# Binder design against chitooligosaccharide deacetylase

The target is chitooligosaccharide deacetylase from Enterobacter sp.

Target sequence: MDKLLIVNADDFGLSKGQNYGIVEACRHGVVASTTAMVNGEAVEHAAALSRELPGLGVGMHFVLTLGMPLSPMPGLTRSGQLGKWIWQMAEQGTLPLDEIARELDCQFNRFVDLFGREPTHIDSHHHVHMIPAIFPLVAQFAARKGVAMRVDRQVQASHDLTLSRAPTTQGYSSDFYGDEISETLFLQVLDASAARGEQSFEMMAHPAFVDNTVRKSAYCWSRLAELDVLTSPSLKYAIAERGYRLGSFLDL

Starting minibinder: SRLRELFRSGSEDAAREAVERARRFKRDNRSSGAQKPIIMEIAKLGRETGNDDLVEKLLDVFFDQ

Structure prediction before any mutation:
């Protein structure tokens, strides 16, 4: 019985270069899962590309840190923009949870409008859904919608967060990230999951071509390095040799 | 290679020639597998030269029809 590996490419819809990187990683690589930013500049482009990729599971990448919200969020925006001040507000206990719940519903509805179907799963940009005050909202929402979700099990355990019935993998890692992207790093993260006895595992990834938008991101050239690793024939062979099948959250 | 020279030039004329060469390449090499090496070379040349605008134009050729 094969173990399930979900390689999820985050940030679908951020830019054309991000979108093309995800398409390439799906067609010629190990990516079968992605999450779309419904307020991203290139999300309509992403939706069009996804129609030609039936093997790519598309979930929703909930956004509270970038761009404009879809609903009024006076408690979380400055000059109409979302930003990273959410972290300070989380620490201070001042998050506008009613605004966040409404925005989650609005982004979900926008996703359905763009992609013509419900998302396979929910995660979030900058992991905002794992913020302890926000997590119950997202977990309960995913359960009500009957969709899966990403859970960072280390964060879930350290904050005693209560899981809902929304499907999730047994393991997750964000360690395939940073300045030292390599096939070796990928396989080390995967082998650690196997050592924990996890039969389903999500690997976070951000494969992209670098365009003007990605150039402005703090995480820029490593996205191209990820694309190179994730399209490597030797990686695909090594994953299969370890007894994994590649899939999406629909395979849970 | 000629593509490297065109990336380094940065002119509008060089960009037009690169796009035309990519269109010809795609027409003559219809499988996505045959196109992968040039697509990855485009990405590497973009990094070497900083010519992100040309990267996007060339990727449009291979991915958007």
């Amino acid at each position: 019985m094969d173990k399930l590996l979900i390689v999820n490419a985050d940030d679908f819809g951020l830019s054309k270069g991000q979108n093309y990187g995800i398409v390439e990683a799906c067609r010629h690589g190990v990516v079968a899962s992605t999450t779309a930013m419904v307020n991203g500049e290139a999300v309509e482009h992403a939706a069009a590309l996804s129609r030609e990729l039936p093997g790519l599971g598309v979930g929703m990448h909930f956004v509270l840190t970038l761009g404009m919200p879809l609903s009024p969020m006076p408690g979380l925006t400055r000059s109409g923009q979302l930003g990273k001040w959410i972290w300070q507000m989380a620490e201070q206990g001042t998050l506008p949870l009613d605004e966040i719940a409404r925005e989650l519903d609005c982004q979900f509805n926008r996703f359905v409008d763009l992609f013509g179907r419900e998302p396979t799963h929910i995660d979030s940009h900058h992991h905002v859904h794992m913020i302890p005050a926000i997590f119950p909202l997202v977990a309960q929402f995913a359960a009500r919608k009957g969709v899966a979700m990403r859970v960072d099990r280390q964060v879930q355990a350290s904050h005693d967060l209560t899981l809902s019935r929304a499907p999730t993998t047994q393991g997750y890692s964000s360690d395939f990230y940073g300045d030292e992207i390599s096939e070796t790093l990928f396989l080390q993260v995967l082998d650690a999951s196997a050592a924990r006895g996890e039969q389903s595992f999500e690997m976070m990834a951000h494969p992209a071509f670098v365009d003007n938008t990605v150039r402005k991101s703090a995480y820029c050239w490593s996205r191209l390095a990820e694309l190179d690793v994730l399209t490597s024939p030797s990686l695909k062979y090594a994953i299969a040799e370890r007894g994994y099948r590649l899939g999406s959250f629909l395979d849970l | 290679s000629r593509l490297r020279e065109l990336f380094r030039s940065g002119s509008e004329d060089a960009a037009r020639e690169a796009v035309e060469r990519a269109r010809r390449f795609k027409r003559d090499n219809r499988s996505s597998g045959a196109q992968k090496p040039i697509i990855m070379e485009i990405a590497k040349l973009g990094r070497e030269t900083g010519n992100d605008d040309l990267v996007e134009k060339l990727l449009d050729v291979f991915f958007d029809q």

Every structure and binding outcome here comes from computational prediction, and none from measurement.

## L59K

After L59K, the predicted affinity for the target is far lower than that of the starting design, which remains the baseline. Leu59, in binder helix 4, rests against the target's Tyr20 and Phe209. With lysine there, the binder cannot be placed reliably, probably because a charge is costly to bury beside these aromatic rings.

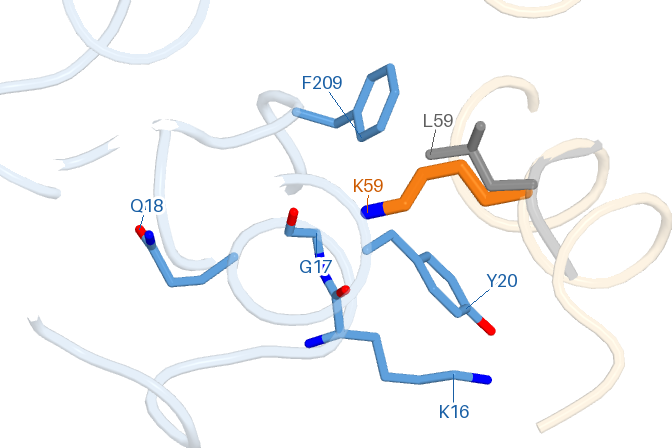
L59K laid onto the earlier pose near target Tyr20 and Phe209, with the old side chain gray, the new one orange and target residues blue. Each close-up shows one of several predicted models, with close polar atoms joined by dashes; a bond that most other predictions lack is treated as absent in the text.

## G46L, E56K and D60F

The candidate with G46L, E56K and D60F is predicted to be a far worse binder than the baseline. Originally, binder Gly46 grazes target Arg215, while binder Glu56 and Asp60 form salt bridges with target Lys16, and Asp60 hydrogen-bonds to target Tyr20. The candidate has no dependable pose. Crowding at position 46 or repulsion between the new lysine and Lys16 could contribute, but the effects cannot be separated.

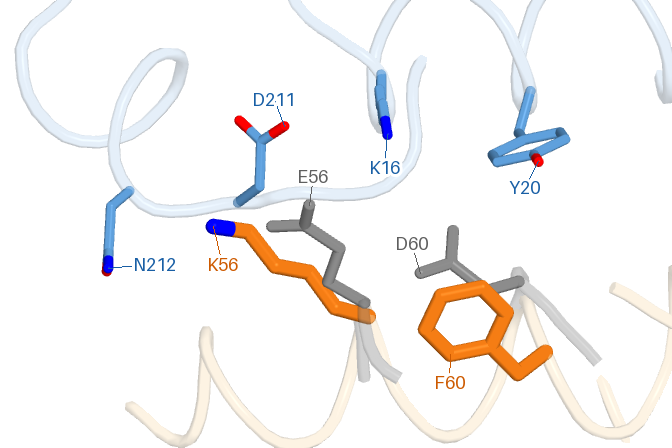
E56K and D60F beside target Lys16, Tyr20, Asp211 and Asn212.

## L59V

With L59V, modelled binding gets much worse. The leucine's packing against target Tyr20 and Phe209 gives way to an uncertain placement of the whole binder. Valine is nonpolar but shorter and branched nearer the backbone, which suggests that reach and shape matter here as well as hydrophobicity.

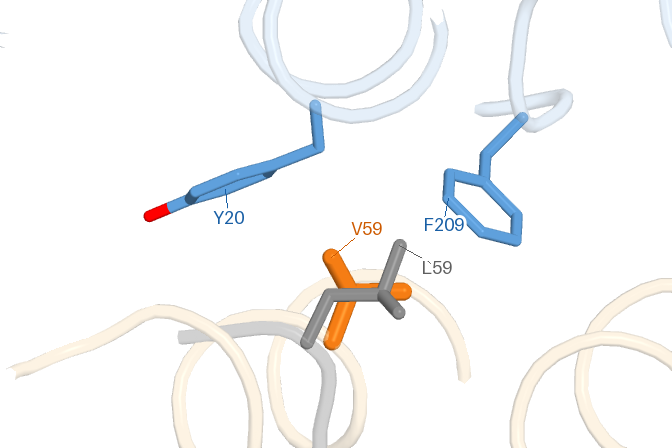
L59V beside target Tyr20 and Phe209.

## I39R

After I39R, the predicted affinity is far higher. Ile39, in binder helix 3, touches only Phe209 on the target. Arginine keeps that contact, lies against target Glu24 in a salt bridge, and hydrogen-bonds to target His28. Its aliphatic stem seems to stand in for isoleucine while its charged tip reaches polar partners. Binder Gln65 loses its hydrogen bond to target Glu52, but this candidate becomes the baseline.

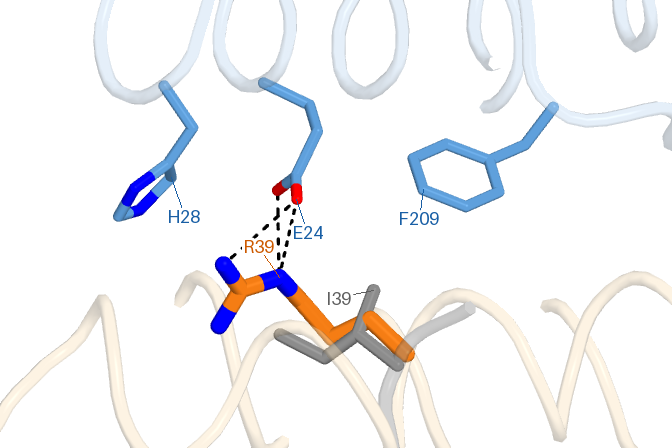
I39R with target Glu24, His28 and Phe209.

## A43P

In the prediction, the A43P candidate looks like a far worse binder than the baseline. Proline contacts target Phe209 and Leu224 just as alanine does, although binder Asp53 loses its hydrogen bond to target Asn212. The local contacts do not explain so large a drop. A likelier cause is strain in helix 3, since proline lacks the amide hydrogen that helical bonding uses.

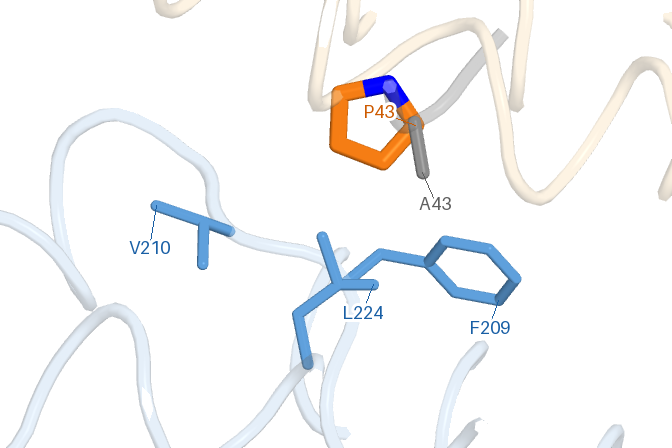
A43P near target Phe209, Val210 and Leu224.

## A43G, D53I and L59F

When A43G, D53I and L59F come together, computed binding gets much worse. Binder Gly43 only skims the target, Ile53 loses the bond to target Asn212, and binder Phe59 leaves target Tyr20 to lie against Phe209, Val210 and Asp211. The binder shifts, gaining contacts through its Lys36, Met40 and Lys44 but breaking Arg39's polar links to target Glu24 and His28. The bulky ring may drive the shift, though no change is isolated here.

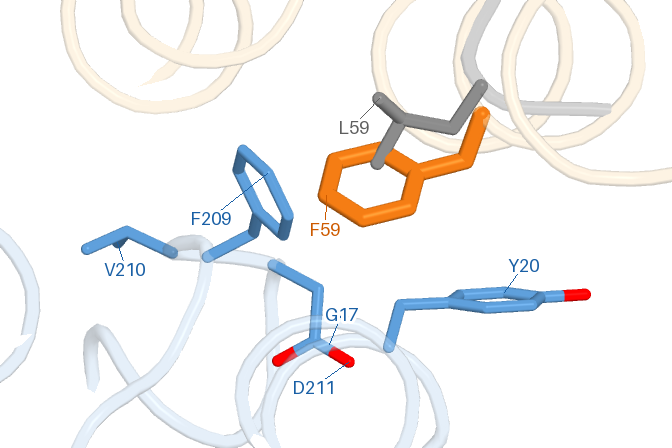
L59F near target Tyr20, Phe209, Val210 and Asp211, with the old binder laid onto the new pose.

## A43G

After A43G alone, the expected affinity is about the same, and the baseline keeps alanine. Packing against target Phe209 and Leu224 fades to a light touch, so the methyl group appears dispensable. This points to D53I, L59F or the combination as the source of the preceding loss.

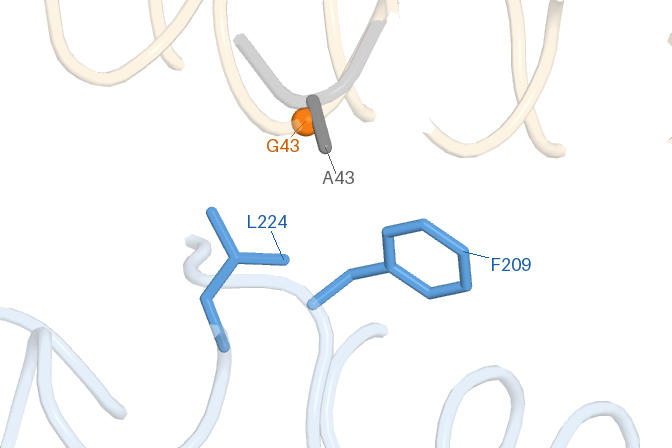
A43G beside target Phe209 and Leu224.

## D60G

The D60G candidate is predicted to bind neither better nor worse than the baseline, and is set aside. Glycine gives up the salt bridge to target Lys16 and the hydrogen bond to target Tyr20, and binder Glu56 also parts from Lys16. These polar pairings may contribute little overall because water competes well for them.

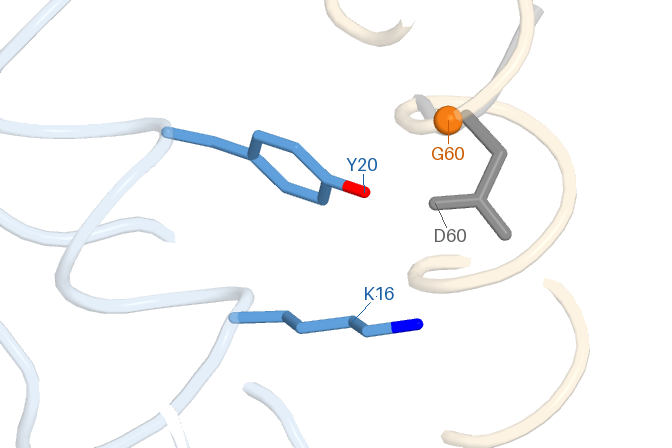
D60G beside target Lys16 and Tyr20.

## K36Q, R39V and R47A

With K36Q, R39V and R47A, predicted binding gets worse. Binder Gln36 keeps target His28 but loses Thr231, and binder Ala47 still touches target Trp221. Binder Val39 retains target Phe209 but gives up Glu24 and His28, although the latter gains a backbone hydrogen bond with binder Ser32. Given the result of I39R, losing Arg39 is a plausible cause, but the other changes may share in it.

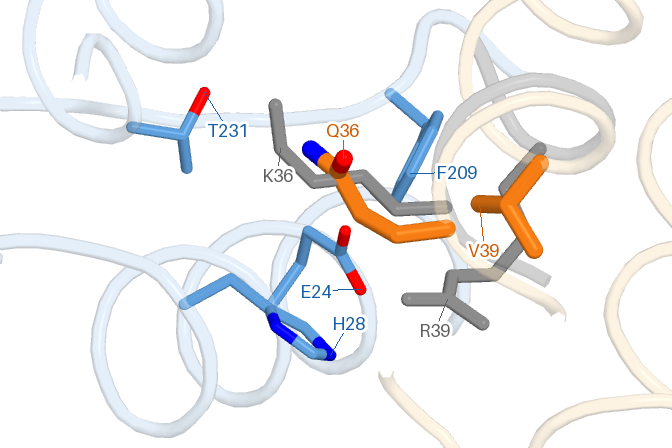
R39V and K36Q with target Glu24, His28, Phe209 and Thr231.

## F63T

After F63T, the computed affinity is far lower. Phe63, in binder helix 4, spans target Tyr20, Val23 and Phe209, whereas threonine reaches only Tyr20. Binder Met40 and Asp52 also lose their packing against target Asp228 and Arg215, respectively. A small, polar side chain probably covers this hydrophobic patch poorly.

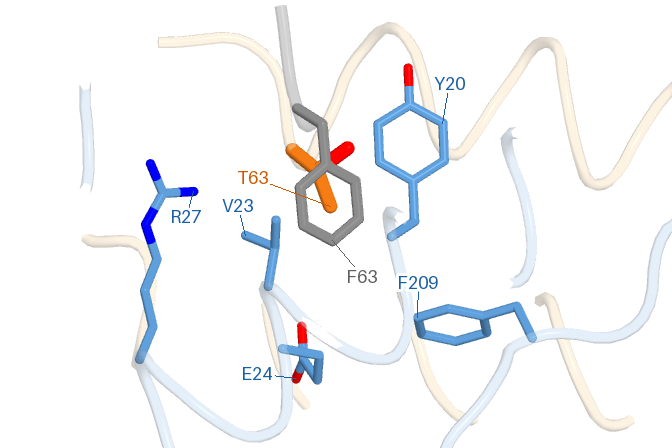
F63T facing target Tyr20, Val23 and Phe209.

## E12D, A43G and K44F

The candidate with E12D, A43G and K44F is predicted to be a better binder, and becomes the baseline with all three changes. Binder position 12 has no lasting target contact before or after, and Gly43 loosens the contact with target Phe209 and Leu224. Binder Lys44 has no stable partner, but Phe44 settles against target Leu224 and Asp228. Since A43G alone is neutral, this added packing is the likeliest source of the gain, though K44F is not tested separately.

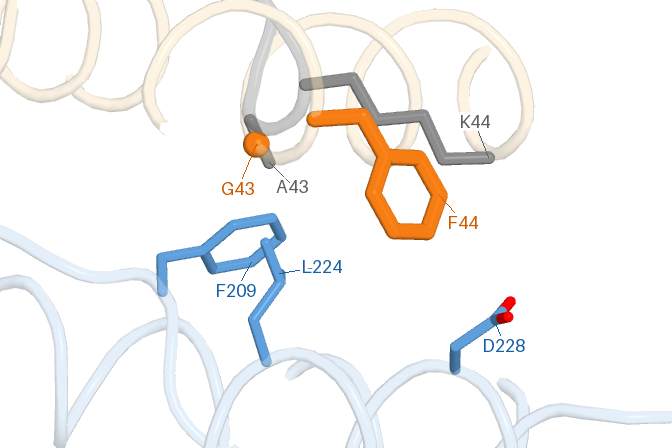
A43G and K44F with target Phe209, Leu224 and Asp228.

## D52L

With D52L, modelled binding gets better, and the change joins the baseline. Asp52, in binder helix 4, forms a salt bridge with target Arg215 but also sits against the like-charged target Asp211. Leucine nestles among target Asp211, Asn212, Arg215 and Trp221. Binder Glu56 meanwhile trades its salt bridge with target Lys16 for contact with Asp211 and hydrogen bonds to Asn212. Broader packing and less crowding of negative charge plausibly outweigh the lost ion pairs.

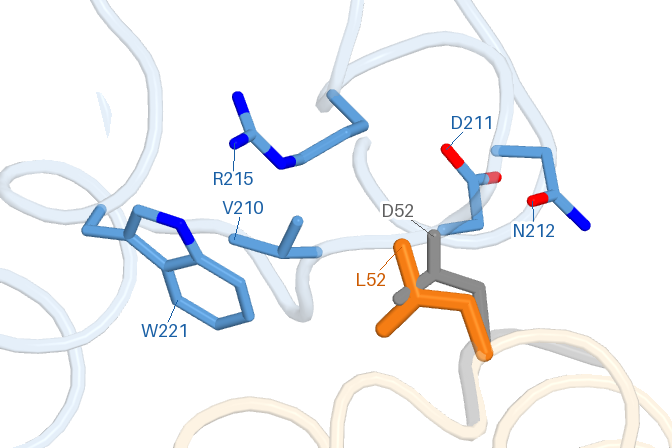
D52L among target Asp211, Asn212, Arg215 and Trp221.

## K36L, G43V and D60M

After K36L, G43V and D60M, the predicted affinity is far lower. In the baseline, binder Lys36 lies against target His28 and Thr231, Gly43 skims target Phe209, Trp221 and Leu224, and binder Asp60 bonds to target Lys16 and Tyr20. No trustworthy pose emerges for the candidate. Since D60G is tolerated, suspicion falls more on valine crowding a tight spot or on the loss of Lys36, without singling out either.

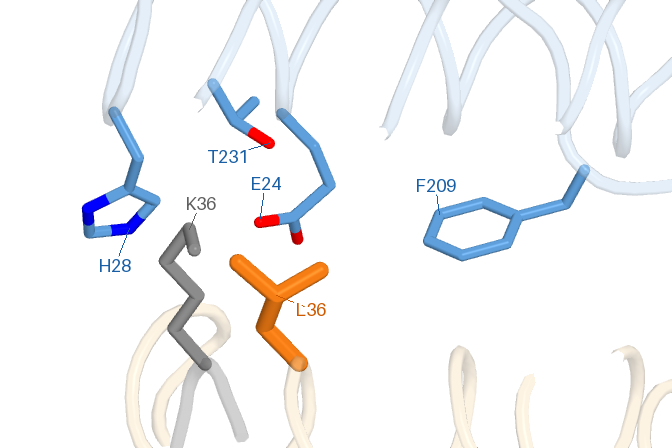
K36L near target Glu24, His28, Phe209 and Thr231.

## M40I

As modelled, the M40I candidate looks like neither a better nor a worse binder, so the baseline stands. Binder Met40 reaches target Phe209, Leu227 and Asp228, while isoleucine keeps only Leu227. A new hydrogen bond from binder Lys36 to the backbone of target Thr231 may compensate, or the lost packing may matter little.

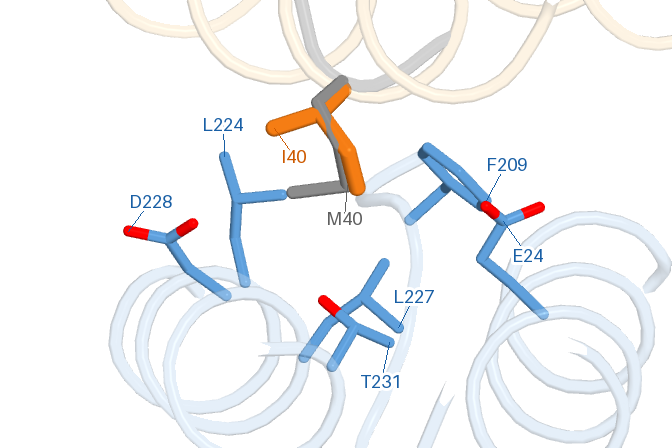
M40I near target Phe209, Leu227, Asp228 and Thr231.

## D60W

With D60W, expected binding stays about where it was, and the change is not kept. Tryptophan drops the aspartate's bonds to target Lys16 and Tyr20 and only brushes the latter. Binder Asp64 now engages that tyrosine, and binder Phe63 adds contact with target Glu24. With both glycine and tryptophan tolerated, position 60 appears permissive.

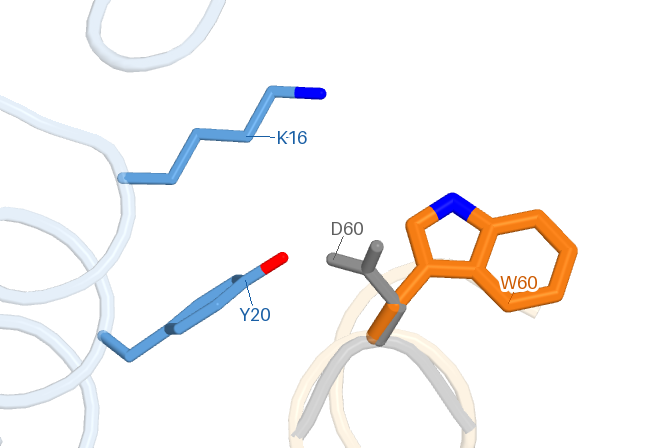
D60W beside target Lys16 and Tyr20.

## R47V

After R47V, the predicted affinity is essentially the same, and the baseline keeps arginine. Binder Arg47 leans on target Trp221, and valine adds target Val210 and Leu224. Binder Leu52 also gains Val210, while binder Glu56 leaves target Asp211 and Asn212 to pair with Lys16 again. The gains and losses may cancel.

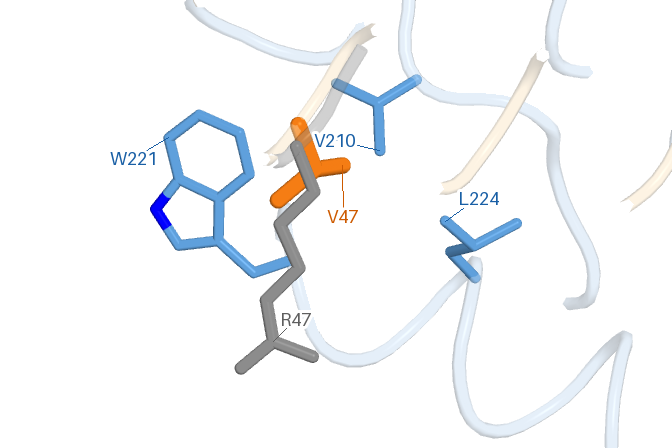
R47V with target Val210, Trp221 and Leu224.

## F63L

The F63L candidate is computed to bind about as well as the baseline, and is not carried forward. Leucine keeps target Tyr20 but loses Val23 and Phe209, just as threonine does on an earlier baseline, so these contacts do not explain the different outcomes. Leucine's greater hydrophobicity and stronger preference for helices may account for the difference.

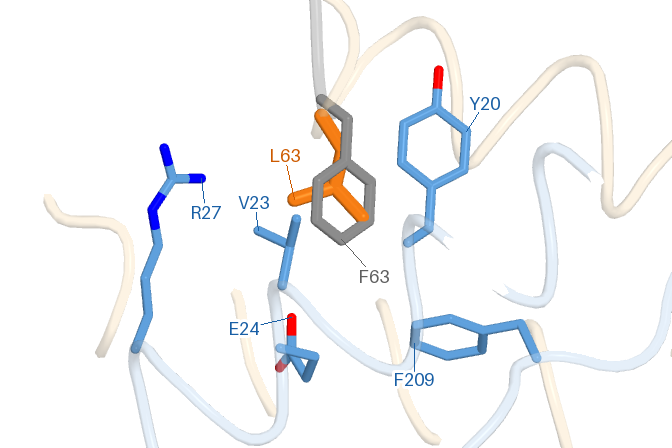
F63L facing target Tyr20, Val23 and Phe209.

## The final design and what the target wants

The best design carries E12D, I39R, A43G, K44F and D52L. It is predicted to bind far better than the start, with a confidently modelled interface.

Final sequence: SRLRELFRSGSDDAAREAVERARRFKRDNRSSGAQKPIRMEIGFLGRETGNLDLVEKLLDVFFDQ

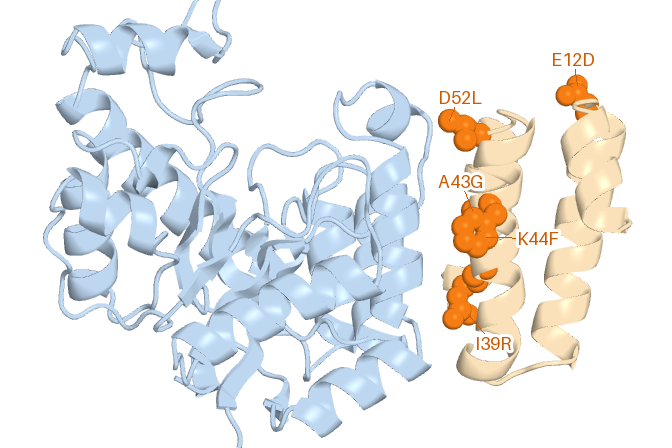
The final complex, with the target pale blue, the binder pale orange and side chains that differ from the start as orange spheres.

The predictions favor a binder whose helices 3 and 4 cover the nonpolar surface around target Phe209 and Tyr20. On the binder, that means leucine at position 59 and a sizeable hydrophobic residue, phenylalanine or leucine, at 63. Arginine at 39 supplies the favored polar links, to target Glu24 and His28. Leucine at binder position 52 extends the packing toward target Arg215 and Trp221, and phenylalanine at 44 probably helps by covering target Leu224 and Asp228.

Binder position 43 suits alanine or glycine, while 40, 47 and 60 tolerate the single changes tried, even at the expense of salt bridges to target Lys16. The predictions argue against lysine or valine at binder position 59, threonine at 63 and proline at 43. Less certainly, since the evidence comes from combined changes, they also disfavor added bulk at 43 or 59 and changes that break Arg39's polar links.